Client: What is the target?

Consultant: A VapC family toxin from a type II toxin-antitoxin system of Gemmatimonas sp., possibly just one domain.

Client: Here is its sequence: MAPGSLHESQAHEQVWTVTRVVIDTGPLVALLNRRDRQHAWVREVLDAVEPPIFTCEAVVSEACFRLGRLDGGPDAALQLIASDVLKIDFRMLPETAAVEGLMRKFANVPMSLADACLVRMTELDA

My starting 66-residue minibinder: MSIEARPKRHPINDGDDYAVYVEVTKRDGGKITRIGILVELRNVTEEEVEEIMEALKEALEEALSQ

Predicted complex (target, then binder):
């Protein structure tokens, strides 16, 4: 009987962690474009985050548009979704009032509608 | 039980824009709950970035306190 039939490393790696990180268009584009000025920094941030990362359809649509200048750019974004690395779990319609409220709460800061949607996504999963 | 925030930022385009990551971690016994938001802020000053990061931190802390 081989001594290595029990894998000792499995007992050491059990961690009870629930992680939810949402991502905006800029960082998503940066993640998928190695030449983006933010690429290395975004990679460093996300290396500490276990997939999936979360976003909304508005972000994916904008990212695919911006990535259209790269061969295979939009395909890479879609592949992240297909592989469950990137997950879309936000529906705007039932959240419109809450998103509007968030935009009023942050009216004195330069945040976009997309930013408010992402904040709402973190509230829904908390 | 504890709640701790970890904000990070990265200036881009000669300090006209910033990439921002705000993460809040709740530790409750052996369970770790982590929520974070990774965004790009355009045409903002460093002072505005600080205000936005604080607002994001407060929103995430509030979400985890629910």

Where is the site?

Consultant: The binder's third strand pairs with the target strand around V18–V22. Its first two strands meet target Q38 and W41, and its helix lies near target F106 and T122. All structures and outcomes here are computed, not measured.

Client: I need a binder at least as good as the running best. Does I32V+T33S clear that bar?

Consultant: No, it is predicted to fall short. Binder I32 pairs with target W16 and V18 and rests against T17, while binder T33 only grazes the target. Smaller side chains may support that pairing less well, but the mutant has no reliable pose.

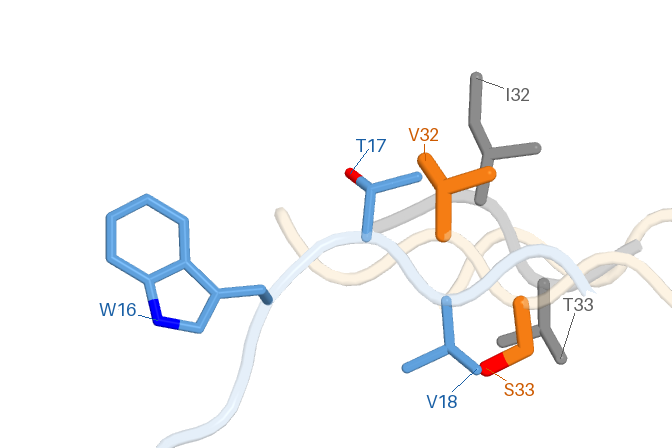
I32V+T33S beside target W16, T17 and V18, with old side chains gray, new ones orange and target residues blue. Throughout, dashed lines are the polar contacts of just the one model drawn; the discussion ignores those that don't recur across predictions.

Client: R9W+I35A+L38F+R42Y would impair recognition of the target. True?

Consultant: True, predicted recognition suffers greatly, and placement becomes uncertain. Binder L38 nestles among target I23, P27, W41 and L46. Phenylalanine may crowd them, though any of the replacements could contribute.

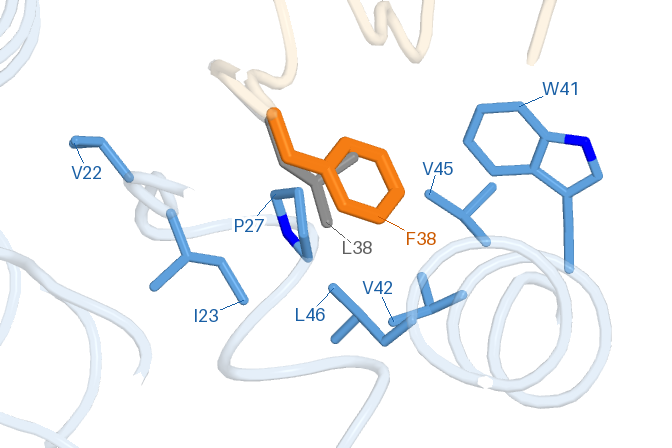
L38F with target I23, P27, W41 and L46.

Client: Is N13L+E40Q an upgrade or a downgrade?

Consultant: A predicted downgrade, with no dependable pose. Binder N13 is peripheral, but E40 forms a salt bridge with target R66. Glutamine removes the charge, a plausible cause.

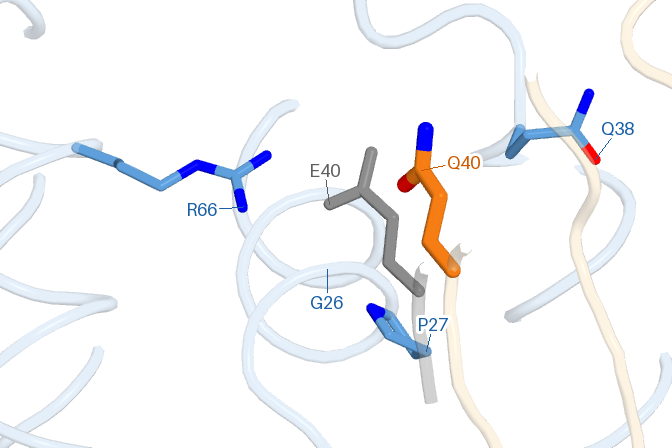
E40Q with target G26, Q38 and R66.

Client: What's the verdict on I35R+V39T+I52V?

Consultant: Unfavourable, with much weaker predicted binding and an unresolved pose. Binder I35 makes little contact, V39 rests on target D24, and I52 on target V109 and P110. Added polarity at 39 or lost bulk at 52 might matter.

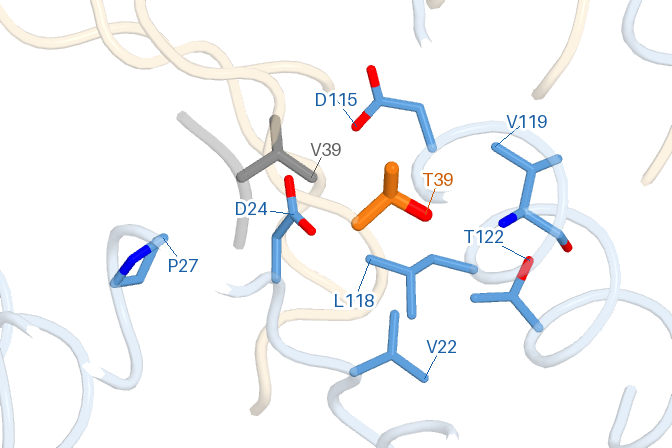
V39T, overlaid on the earlier pose, near target D24 and L118.

Client: Does I12H+G30K+L38V+R42S make the association less stable?

Consultant: Yes, far less stable in the prediction, with no convincing placement. Removing binder R42's repulsion with target R66 is no rescue. Valine may underfill L38's hydrophobic niche, and binder I12's contact with target Q38 could also suffer.

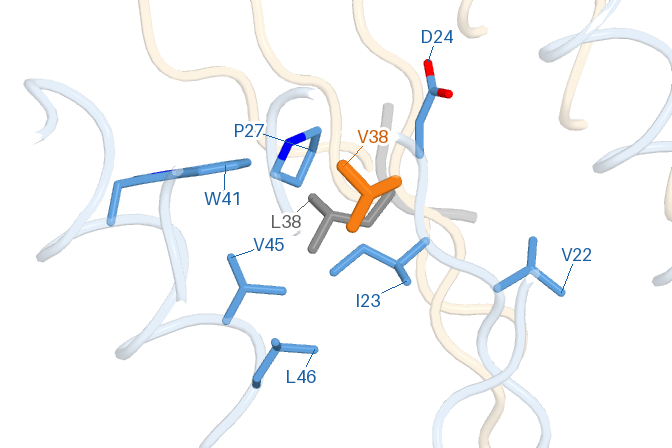
L38V, overlaid on the earlier pose, among target I23, W41 and L46.

Client: Determine whether binding rises after A19D+L38I+E40A+L64I.

Consultant: No, predicted binding falls, and the pose is doubtful. The mutant puts a charge where binder A19 meets target W41, reshapes L38 and removes the acid facing target R66. Any of these could hurt.

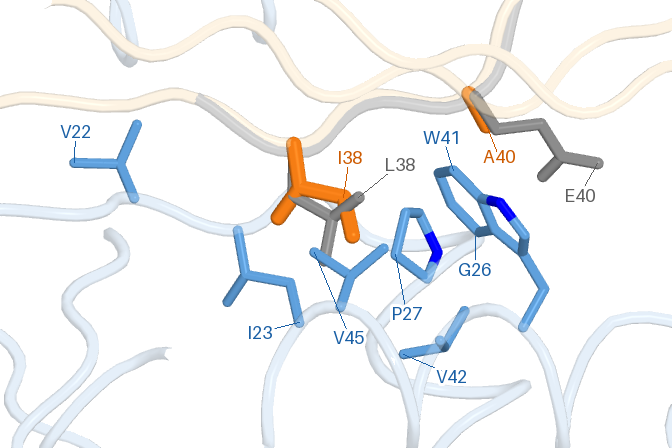
L38I+E40A near target I23, G26, P27 and W41.

Client: Does G30V+I37V+L38H+I52W at least match the running best?

Consultant: No, it is predicted to fall far short, without a trustworthy pose. Polar histidine may suit L38's greasy surroundings poorly. Binder I37, against target V22 and L118, also shrinks, while I52 grows considerably.

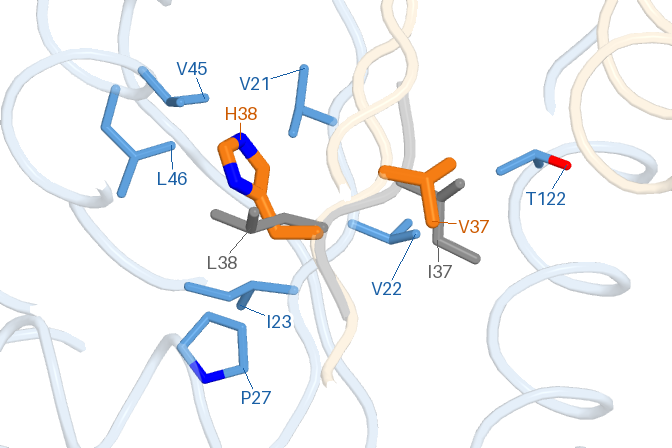
L38H+I37V, overlaid on the earlier pose, near target V22, I23 and L46.

Client: A19F+E48Q+A63V would impair recognition. True?

Consultant: Not true; predicted recognition improves greatly, making this the running best. Binder A19 reaches only target Q38 and W41, whereas F19 also covers G26, P27, A30 and V42. Binder Q48 brushes target N108, and V63 stays on target E123. The ring filling a largely hydrophobic patch is the likeliest explanation, though it isn't tested alone.

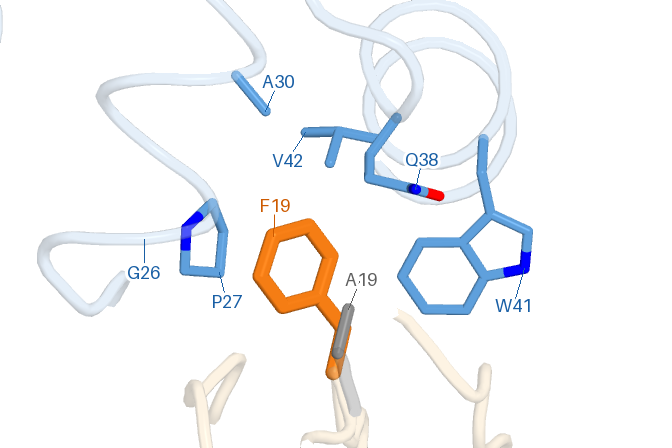
A19F with target G26, P27, A30, Q38, W41 and V42.

Client: Upgrade or downgrade: I12A+F19L+G30D+R34A?

Consultant: A large predicted downgrade, in a different pose. Binder residue 12 loses target Q38, residue 19 leaves its patch, and residue 34 no longer pairs with target V18 and R20. Binder D30 finds a salt bridge with target R37, apparently poor compensation.

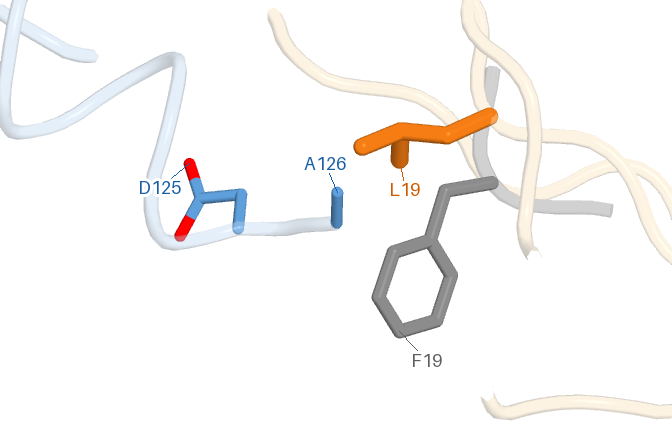
F19L near target D125 and A126, with the old binder overlaid on the new pose.

Client: Your verdict on H10F+G30F+L56F?

Consultant: Neutral; predicted binding is about unchanged, so the running best stays. Binder F10 trades a hydrogen bond to target Q38 for packing, F30 adds target V15, and F56 reaches target M111, D115 and V119. Extra contact brings no net gain here.

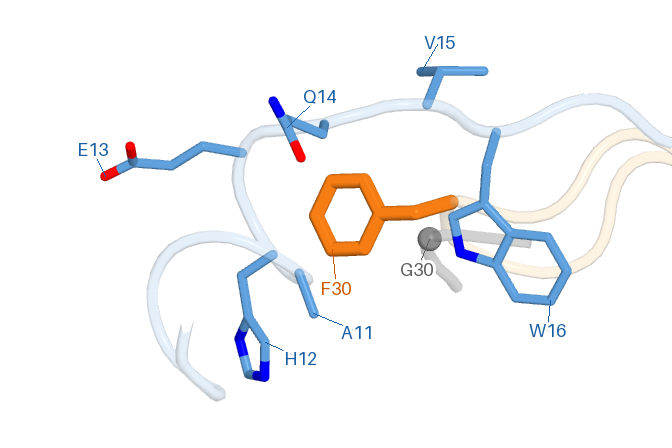
G30F beside target V15 and W16.

Client: Does I35R+A55M destabilize the association?

Consultant: No, the modelled association becomes more stable, and both replacements carry forward. Binder I35 scarcely meets the target, but R35 hydrogen-bonds to the backbone of target T122 and L124, perhaps outweighing repulsion from target R20. Binder M55 keeps alanine's partner, target F106. So the earlier setback containing I35R may reflect its companions or the different background.

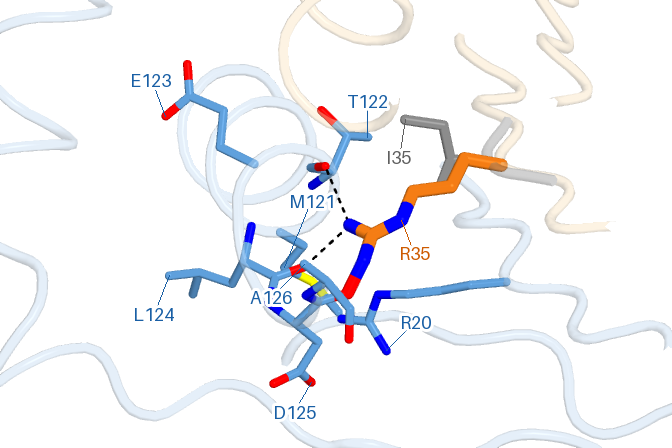
I35R with target R20, T122 and L124.

Client: Does binding rise after F19M+E40N?

Consultant: No, it is predicted to fall sharply. Binder M19 loses target G26 and A30, while N40 loses the salt bridge to target R66 and a backbone hydrogen bond to D24. Binder H10's bond to target Q38 goes too. Both replacements probably cost something.

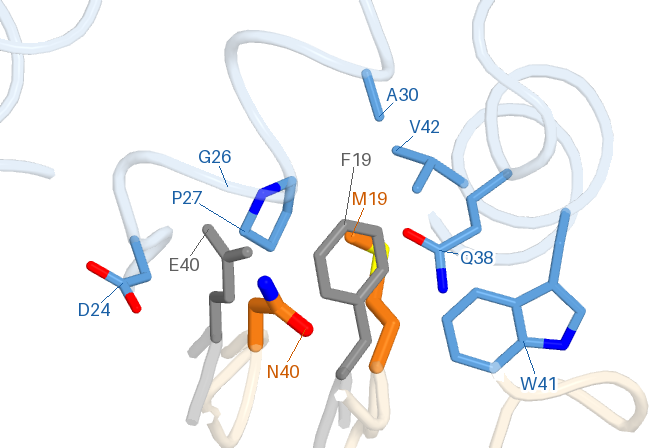
F19M+E40N with target D24, G26, A30 and W41.

Client: Is R35Q+I37R+L38A+Q48N at least as good as the running best?

Consultant: No, it is predicted to be far worse, with no credible pose. Binder residue 37 becomes charged beside target L118 and V119, and 38 loses most of its side chain. Shorter residues at 35 and 48 may also miss their hydrogen bonds to the target backbone.

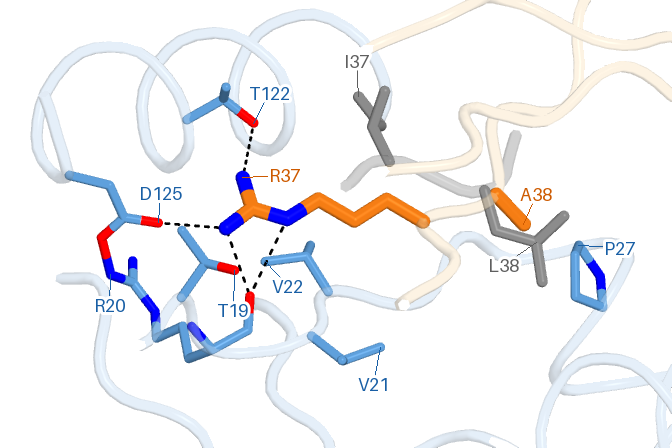
L38A+I37R near target V22, P27 and T122.

Client: I12F+F19W+I32A+R34K would impair recognition. True?

Consultant: True, severely, by prediction. Binder W19 and K34 keep their predecessors' partners. However, F12 slips from target Q38, and A32 loses target V15 and the pairing with W16. A frayed strand end may be responsible, though tryptophan could also fit less comfortably.

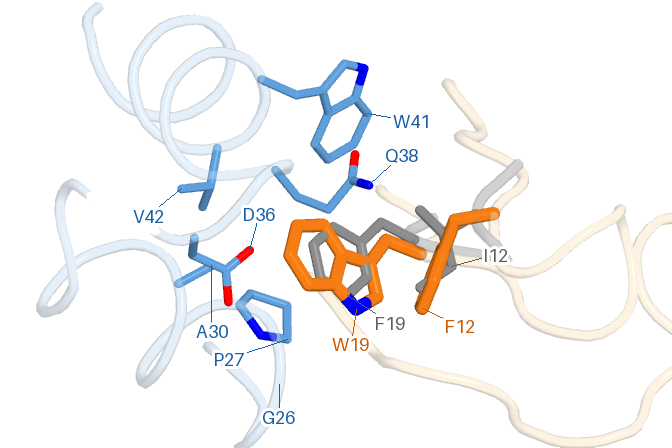
F19W+I12F with target P27, Q38 and W41.

Client: Is K8E+R9K+G30N+L60M an upgrade or a downgrade?

Consultant: A predicted upgrade, and the new running best. Binder E8 settles against target W41, which lysine only brushes. K9 still has no steady partner, while N30 and M60 retain target W16 and T122 respectively. Elsewhere, binder R35 gains a hydrogen bond to target M121's backbone. No single replacement clearly explains the gain.

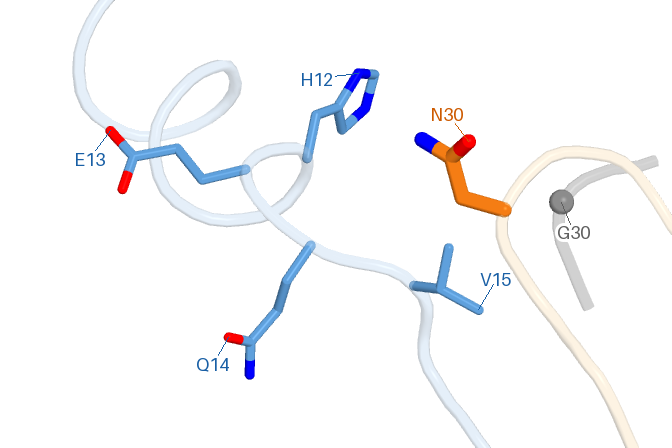
G30N near target H12, E13, Q14 and V15.

Client: What's the verdict on R34N+I52M?

Consultant: Neutral, with similar predicted binding, so neither is kept. Binder N34 preserves the strand pairing, exchanging a hydrogen bond to target A48's backbone for one to T19. Binder M52 still rests on target V109.

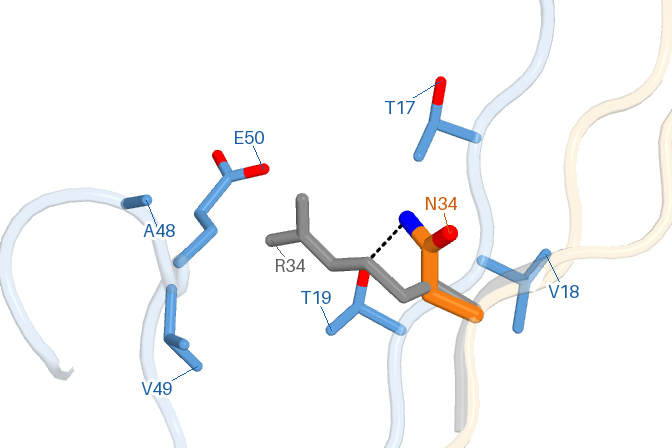
R34N with target V18, T19 and A48.

Client: Which design comes out best?

Consultant: The one combining A19F+E48Q+A63V, I35R+A55M and K8E+R9K+G30N+L60M. It has a confident modelled interface and is predicted to bind far better than the start.

Its sequence: MSIEARPEKHPINDGDDYFVYVEVTKRDGNKITRRGILVELRNVTEEQVEEIMEMLKEAMEEVLSQ

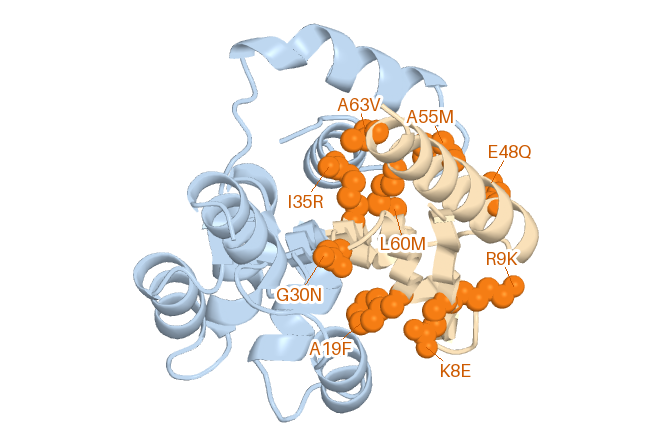
The final complex, with target pale blue, binder pale orange and side chains changed from the start as orange spheres.

Client: What does this target want from a binder?

Consultant: The predictions favor continuous backbone pairing from binder residues 30–38 along target W16–D24, supported by isoleucines at 32 and 37. They favor phenylalanine at 19 and leucine at 38 against the patch around target P27 and W41, glutamate at 40 facing target R66, and arginine at 35 reaching the backbone around target T122. On the binder's helix, hydrophobic residues at 52, 55 and 60 suit target V109, F106 and T122.

Binder positions 30 and 34 tolerate some variety. The predictions discourage shrinking I32, replacing F19 or L38, and neutralizing E40, though each of those warnings comes from mutants with several replacements.